# Designing a nanobody against a phage glutaredoxin domain

The target was a glutaredoxin domain-containing protein from Caudoviricetes, the tailed phages, and its sequence may cover just one domain. The site spanned two strands with their connecting loop and parts of the neighboring helices, mixing acidic and hydrophobic side chains.

Target sequence: MSYLVYGKENCKFCTAAKNLLDAKGKKYTYKQIGVDTTKEELLEFCQEFGVIPRTVPQIFCDSFGEMDYIGGFEELEKAIKFDI

Starting nanobody (VHH): QVQLQESGGGLVQAGGSLRLSCAASGHTSDIRAMGWFRQAPGKEREFVGAIRWSSGSTSYADSVKDRFTISRDNAKNTVYLEMNNLKPEDTAVYYCAALSGKQRLFYVPEFYNYWGQGTQVTVSS

Co-folded model of the target and the binder:
Amino acid sequence: MSYLVYGKENCKFCTAAKNLLDAKGKKYTYKQIGVDTTKEELLEFCQEFGVIPRTVPQIFCDSFGEMDYIGGFEELEKAIKFDI
Amino acid sequence: QVQLQESGGGLVQAGGSLRLSCAASGHTSDIRAMGWFRQAPGKEREFVGAIRWSSGSTSYADSVKDRFTISRDNAKNTVYLEMNNLKPEDTAVYYCAALSGKQRLFYVPEFYNYWGQGTQVTVSS
Repeated sequence: MSYLVYGKENCKFCTAAKNLLDAKGKKYTYKQIGVDTTKEELLEFCQEFGVIPRTVPQIFCDSFGEMDYIGGFEELEKAIKFDI
Repeated sequence: QVQLQESGGGLVQAGGSLRLSCAASGHTSDIRAMGWFRQAPGKEREFVGAIRWSSGSTSYADSVKDRFTISRDNAKNTVYLEMNNLKPEDTAVYYCAALSGKQRLFYVPEFYNYWGQGTQVTVSS
């Protein structure tokens, strides 16, 4: 199980998401918009999931061989409670 | 508004088989995935398996992989759980759930929008 986090610099919840994943020992990839990817690339990726990325972070999980959308930091907190 | 109704539960001997059904009605066009969860007495609700609506791809918890199969009947908006080689530890109330709106992580019960009432499966030794 591996997480994918899209964020930006000076983003409180992006930092909180990374800290939560680190504290739980979870593998993740962080992509900074404007450095590692563009807003346009994020929009295209999110369209595959029926998501319009209006905020950061945007968090995904590769579980059971497929990528699924989690949401932002609040949704990540909920998902980690059910870590299987 | 989506309504879900499970059926097909009952008592079965260990090593036996059972097929559960989940009929979806109402505003079913927005469904992105259907999941099966189960809850044994004194335990938390756990993920069993799910089917993604558009692709038809299925995923299973390790404890039931290779014994349980999820399928669907597109014409009837019905999802099935075929359970084979049943064990006493499979005894639980089985719930059908629907995830609507957008494709989200499917093993987390809190992400599912609609839930059935559950059907009891009891596996005797």

All structures and changes in binding came from prediction, not measurement. Numbering runs sequentially along each chain, without an antibody scheme.

At the start, binder CDR2 faced target Phe64, Glu66 and Asp68, while CDR3 ran along the strand around target Tyr69 and reached the helix bearing Phe82. Each mutant was made from, and compared with, the current lead, initially the starting nanobody.

## The Phe82 patch and the neighboring strands

Mutant 1 combined Tyr107 to Asn with Glu110 to Met, both in CDR3, and ranked about the same, so neither was kept. Tyr107 had rested against target Met1, Phe82 and Ile84, whereas Asn reached only Phe82. Met110 gave up the glutamate's contact with Phe82. The nanobody also sat differently, which made these losses hard to interpret.

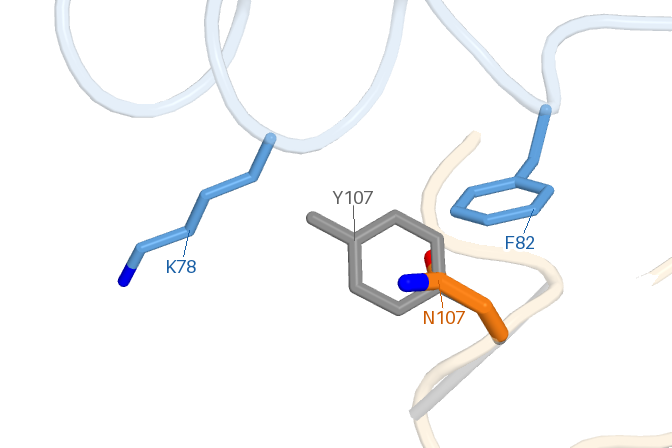
Tyr107 to Asn near target Lys78 and Phe82, with the old binder overlaid on the new pose, the old side chain gray, the new one orange and target residues blue. Dashes in these pictures mark polar contacts in a single prediction; the description keeps to bonds found in a majority of the models.

Mutant 2, Ser59 to Asp in CDR2 plus Phe111 to Leu in CDR3, ranked worse. Ser59 had touched target Phe64, and Phe111 had lain against target Glu75. No reliable pose emerged, so an unwelcome charge beside Phe64 was only one possible cause.

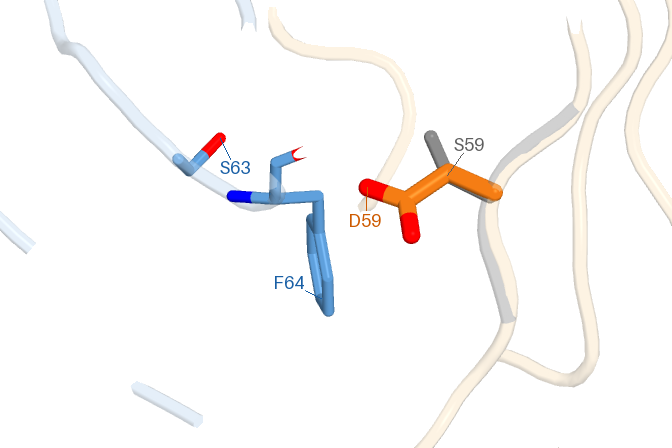
Ser59 to Asp near target Ser63 and Phe64, overlaid on the earlier pose.

Mutant 3 changed Gln103 to Arg and Tyr107 to Phe in CDR3. It ranked far better and became the current lead. Arg103 kept the contacts with target Phe49 and Met67, turned a hydrogen bond to Asp68 into a salt bridge, and added a backbone hydrogen bond with Tyr69. Phe107 retained the tyrosine's partners and gained target Phe64, while binder Phe111 picked up target Ile70. Pairing opposite charges and removing a hydroxyl from a greasy patch could both have helped, but their effects were not separated.

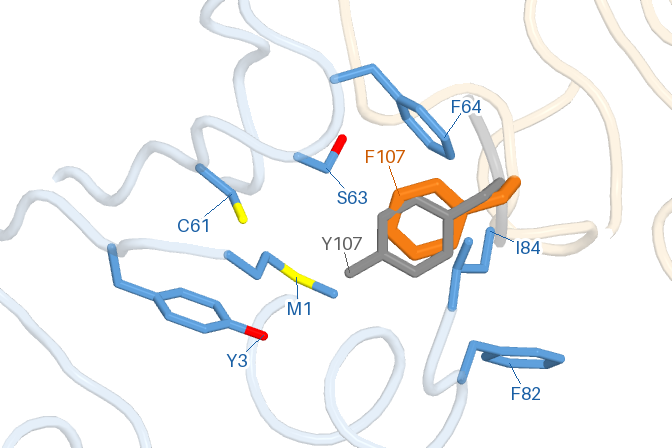
Tyr107 to Phe among target Met1, Phe64, Phe82 and Ile84.

With Ser55 to Gly in CDR2 and Arg103 to Tyr, mutant 4 ranked far worse. Ser55 had only grazed target Glu66, whereas Arg103 had engaged target Phe49, Met67, Asp68 and Tyr69. The complex could not be modelled confidently. A rigid ring may have fitted poorly at 103, or glycine may have loosened CDR2.

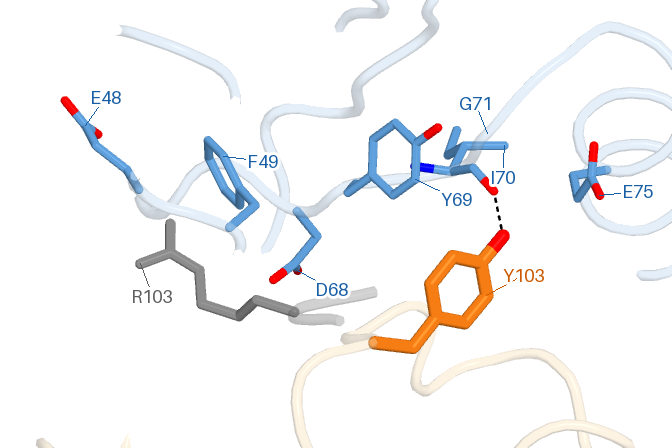
Arg103 to Tyr near target Phe49, Asp68 and Tyr69.

Mutant 5 carried Arg52 to Tyr in CDR2 and Phe107 to Leu, and ranked far worse. Arg52 had formed salt bridges with target Glu66 and Asp68, which neutral tyrosine cannot make, and leucine offered less surface for the patch around target Phe82. Either loss was a plausible cause, though the pose was too uncertain to tell.

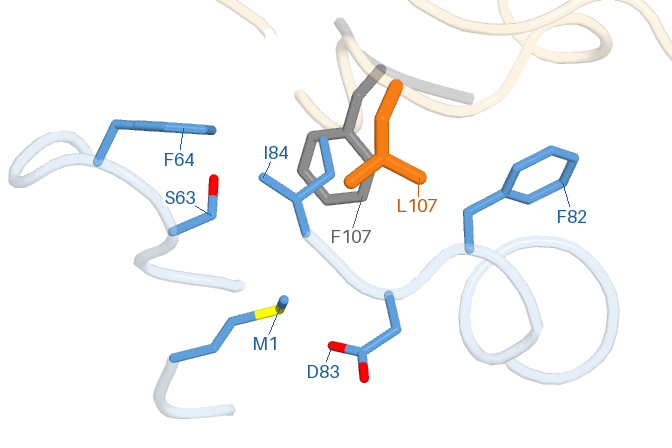
Phe107 to Leu near target Met1, Phe64 and Phe82, overlaid on the earlier pose.

Ser59 to Thr, together with Gly101 to Arg in CDR3, left mutant 6 ranking far worse. Position 59 traded target Phe64 for Ile84. Gly101 had brushed target Phe49 and Gly50, but arginine found no stable partner. Binder Lys102 lost target Val51, and Arg103 lost its backbone bond with Phe49 and its salt bridge with Asp68, suggesting that this stretch of CDR3 had been displaced.

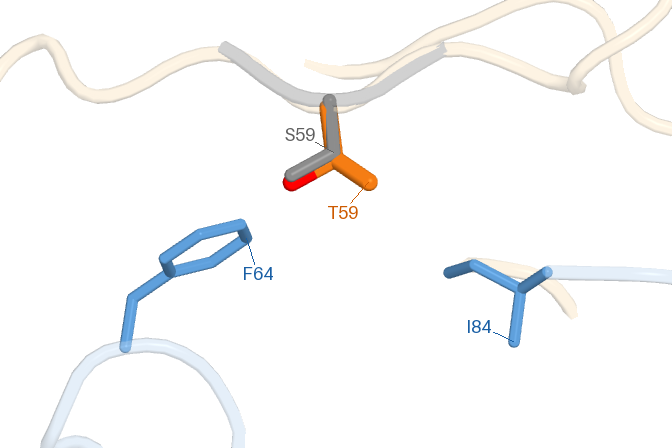
Ser59 to Thr near target Phe64 and Ile84, with the old binder overlaid on the new pose.

Mutant 7 introduced Phe107 to Ile and Pro109 to Glu in CDR3 and ranked far worse. Both original rings had leaned on target Phe82. Neither replacement held a lasting contact, and the nanobody adopted another pose. The patch may have needed the aromatic surface, the proline's restraint on the loop, or both.

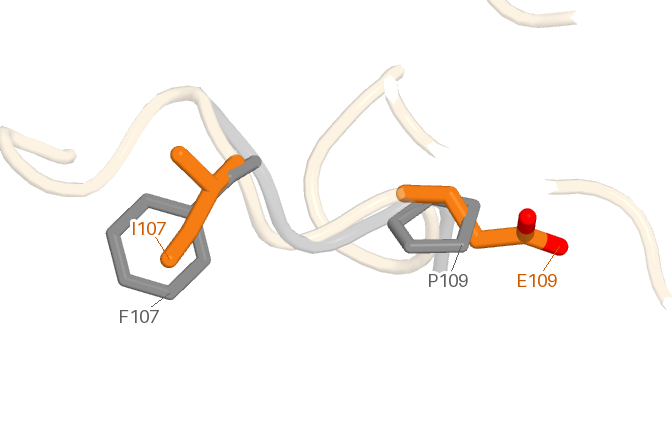
Phe107 to Ile and Pro109 to Glu, with the old binder overlaid on the new pose and no target residue near enough to draw.

## Along the strand from Glu66 to Ile70

Mutant 8, Arg103 to Ala with Phe106 to Arg in CDR3, ranked roughly level with the current lead and was not adopted. Ala103 kept the backbone bonds with target Phe49 and Tyr69 but lost the links to Met67 and Asp68. Position 106 left target Phe64 to form salt bridges with Glu66 and Asp68. Binder Arg52 gained a hydrogen bond to the Met67 backbone, and framework Phe47 lost target Ile84. Other arginines may thus have taken over the work of the side chain at 103.

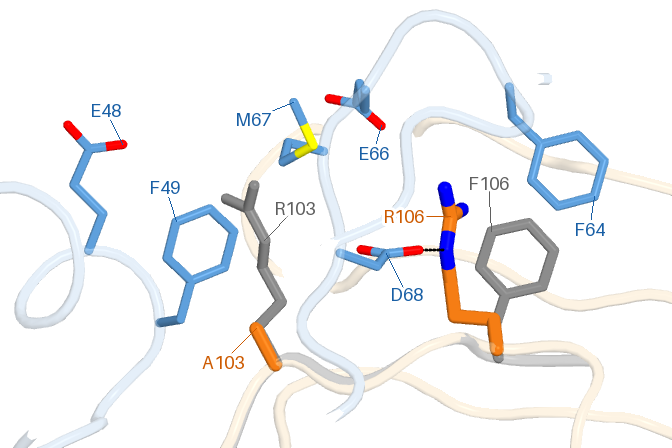
Arg103 to Ala and Phe106 to Arg near target Phe49, Phe64, Glu66 and Asp68.

Mutant 9 paired Ser59 to Phe with Arg104 to Leu in CDR3, and it ranked far worse. Arg104 had lain against target Tyr69 and hydrogen-bonded to the Ile70 backbone, a bond that leucine's side chain cannot supply. Phe59 may also have crowded target Phe64. No dependable pose was available to check either idea.

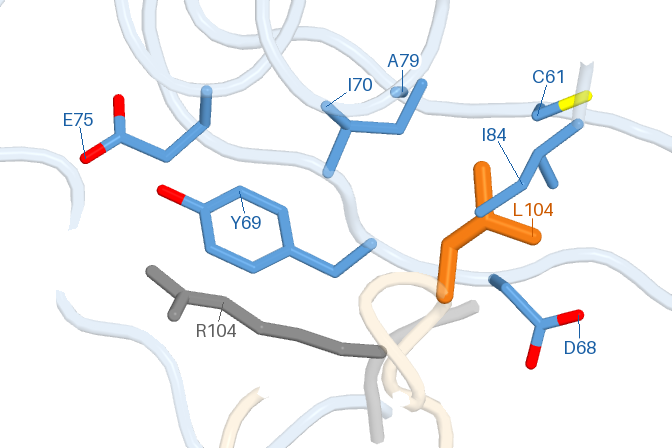
Arg104 to Leu near target Asp68, Tyr69 and Ile70.

Mutant 10 shortened two CDR3 side chains, Leu105 to Val and Glu110 to Asp. It ranked better, and both mutations were carried forward. Val105 lost target Cys61 but kept its packing against Asp68 and Ile70 and its backbone bond with Tyr69. Asp110 left target Phe82 and only skimmed Lys78, while binder Phe107 lost target Ile84. These losses did not explain the gain, although valine's preference for an extended backbone might have suited pairing with the strand.

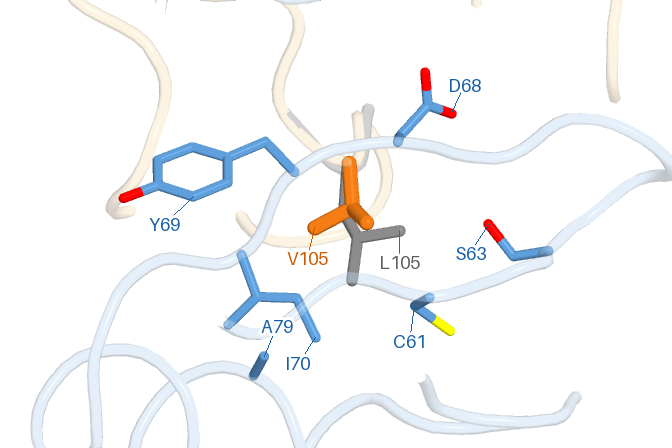
Leu105 to Val near target Cys61, Asp68, Tyr69 and Ile70.

Ser59 to Asp and Asp110 to Ala gave mutant 11, which ranked far worse. Asp59 touched target Phe64 and Ile84, a hydrophobic setting that probably suited its charge poorly, and Ala110 had no consistent partner. Binder Phe107 regained Ile84, but Lys102 lost target Val51 and Tyr69, and Arg103 lost its backbone bond with target Phe49.

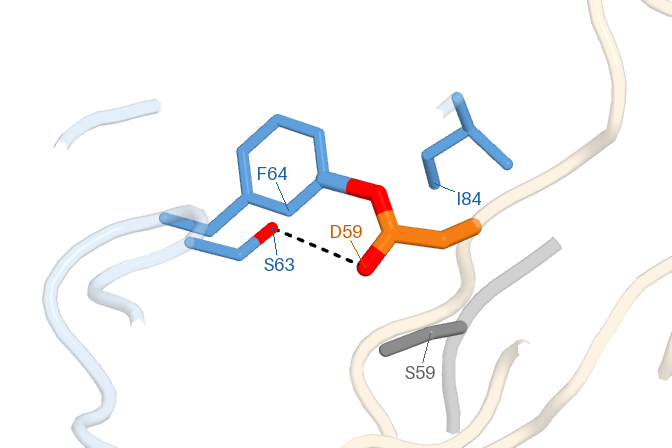
Ser59 to Asp near target Ser63, Phe64 and Ile84.

## CDR3 beside Val51 and Tyr69

In mutant 12, the CDR3 mutations Lys102 to Tyr and Val108 to Ile ranked far worse. Tyr102 kept target Val51 and Tyr69 and added Gly50, while Ile108 touched target Ala79 and Phe82 as valine had. Binder Phe107 lost target Met1. Extra bulk may have strained the loop, but the contacts offered little explanation for so large a drop.

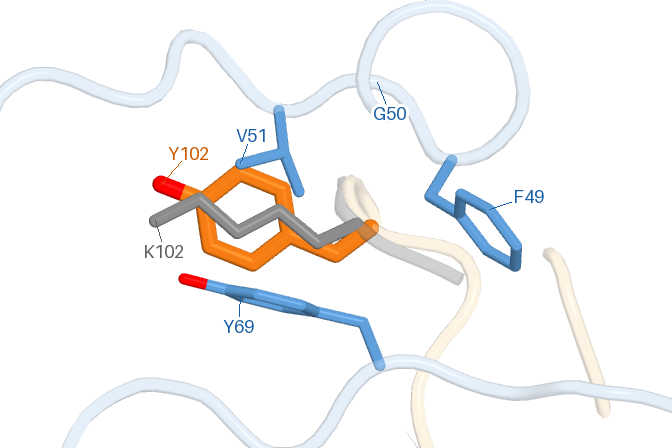
Lys102 to Tyr near target Gly50, Val51 and Tyr69.

Mutant 13, Lys102 to Asn plus Val105 to His, ranked far worse. Its pose was unreliable, leaving only the old contacts as a guide. Asparagine lacked the hydrocarbon stretch that lysine could lay against target Val51 and Tyr69, and histidine may have been too large or polar beside target Ile70.

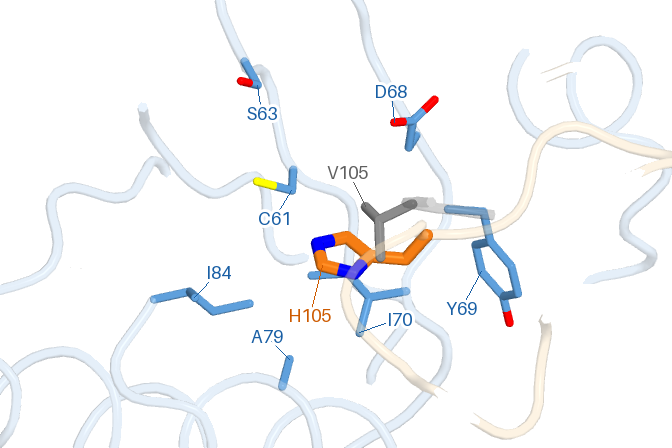
Val105 to His near target Cys61, Asp68 and Ile70.

Mutant 14 changed Lys102 to Val and Phe106 to Leu. It ranked better and took over as the current lead. Val102 kept target Tyr69 but released Val51, and Leu106 gave up target Phe64 for a glancing touch on Asp68. Neither the lysine's charge nor the ring at 106 appeared essential, though the contacts did not show why the pair helped.

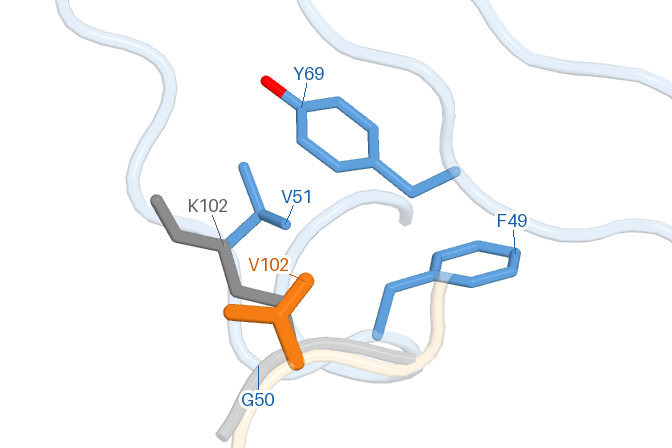
Lys102 to Val near target Val51 and Tyr69.

## CDR2 and the acidic pair

With Arg52 to Leu and Pro109 to Asn, mutant 15 ranked far worse. Leucine could not replace the salt bridges to target Glu66 and Asp68, and asparagine removed the ring that had met target Phe82. Both may have contributed, but the nanobody could not be placed with confidence.

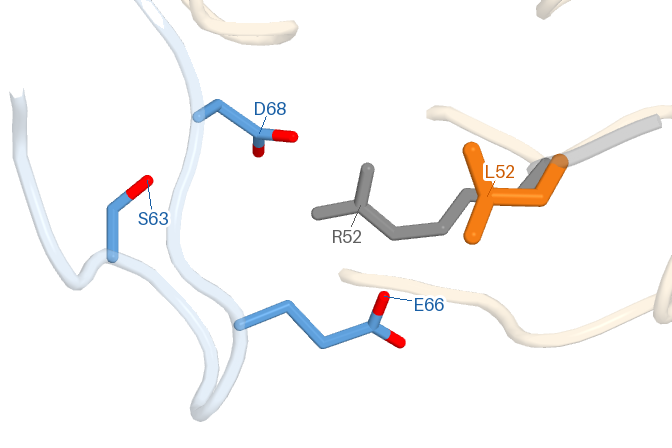
Arg52 to Leu near target Glu66 and Asp68, overlaid on the earlier pose.

Mutant 16 combined Arg52 to Tyr with Arg104 to Ser and ranked far worse. Tyr52 touched both target acids and hydrogen-bonded to Asp68, without salt bridges. Ser104 exchanged the bond to target Ile70 for bonds to Asp68 and Tyr69. Binder Ser55, Val102 and Arg103 gained contacts, but Arg103 came away from target Phe49, and framework Phe47 from target Phe64. The new interactions apparently did not compensate for those lost.

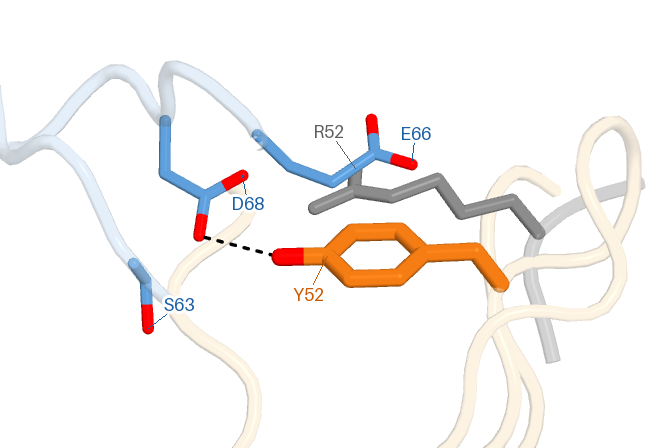
Arg52 to Tyr near target Ser63, Glu66 and Asp68.

Mutant 17, Arg52 to His with Arg103 to Asp, ranked worse. His52 made hydrogen bonds to target Glu66 and Asp68 in place of salt bridges. Asp103 preserved the backbone bonds with target Phe49 and Tyr69 but lost Met67 and Asp68. Losing positive charge near the acids probably hurt, while the surviving backbone bonds may have limited the damage.

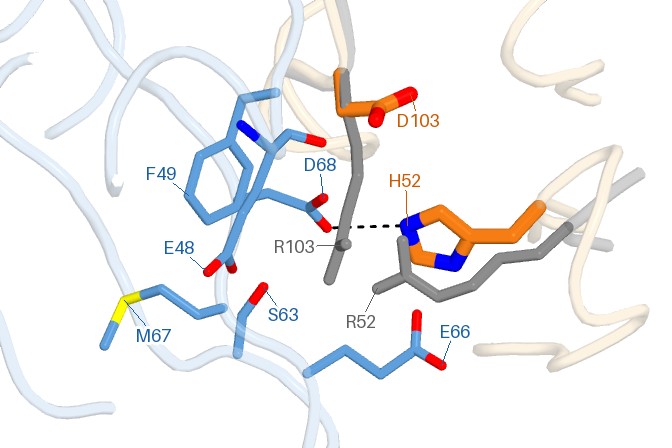
Arg103 to Asp and Arg52 to His near target Phe49, Glu66, Met67 and Asp68.

## What this target wanted from a binder

Mutant 14 was the best design overall, ranking far better than the start with a confidently predicted interface. It carried Lys102 to Val, Gln103 to Arg, Leu105 to Val, Phe106 to Leu, Tyr107 to Phe and Glu110 to Asp, all in CDR3.

Final sequence: QVQLQESGGGLVQAGGSLRLSCAASGHTSDIRAMGWFRQAPGKEREFVGAIRWSSGSTSYADSVKDRFTISRDNAKNTVYLEMNNLKPEDTAVYYCAALSGVRRVLFVPDFYNYWGQGTQVTVSS

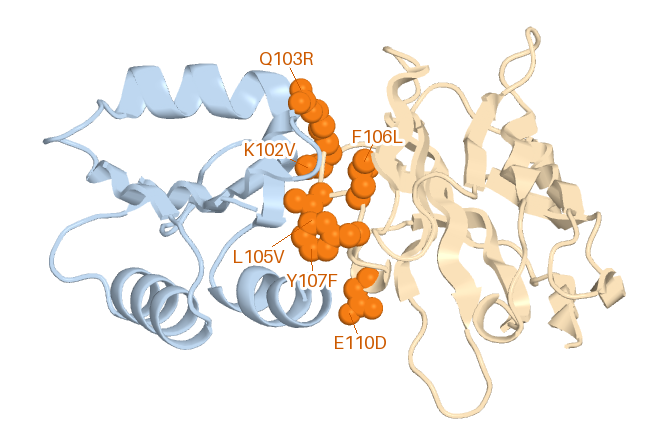
The whole final complex, with the target pale blue, the binder pale orange and side chains that differ from the start as orange spheres.

Because mutations came in pairs, preferences at single positions remained inferences. The predictions favored positive charge facing target Glu66 and Asp68, supplied by binder Arg52 and a second arginine at 103, or possibly 106. They also favored CDR3 hydrogen-bonded to the target backbone, with Arg103 holding Phe49 and Tyr69, Arg104 holding Ile70, and a compact, hydrophobic Val105 pairing with Tyr69. For packing, they favored binder Val102 on target Tyr69, Phe107 among target Met1, Phe64 and Phe82, and Val108, Pro109 and Phe111 against the helix. Small serines served in CDR2, with Ser57 bonding to target Glu66 and Ser59 beside Phe64.

The predictions disfavored every mutant that replaced Arg52, Ser59, Arg104 or Pro109, put an aliphatic residue at 107, or broke the backbone bond between binder 103 and target Phe49. Positions 106 and 110 seemed more forgiving. Added bulk or extra contacts alone did not ensure better predicted binding.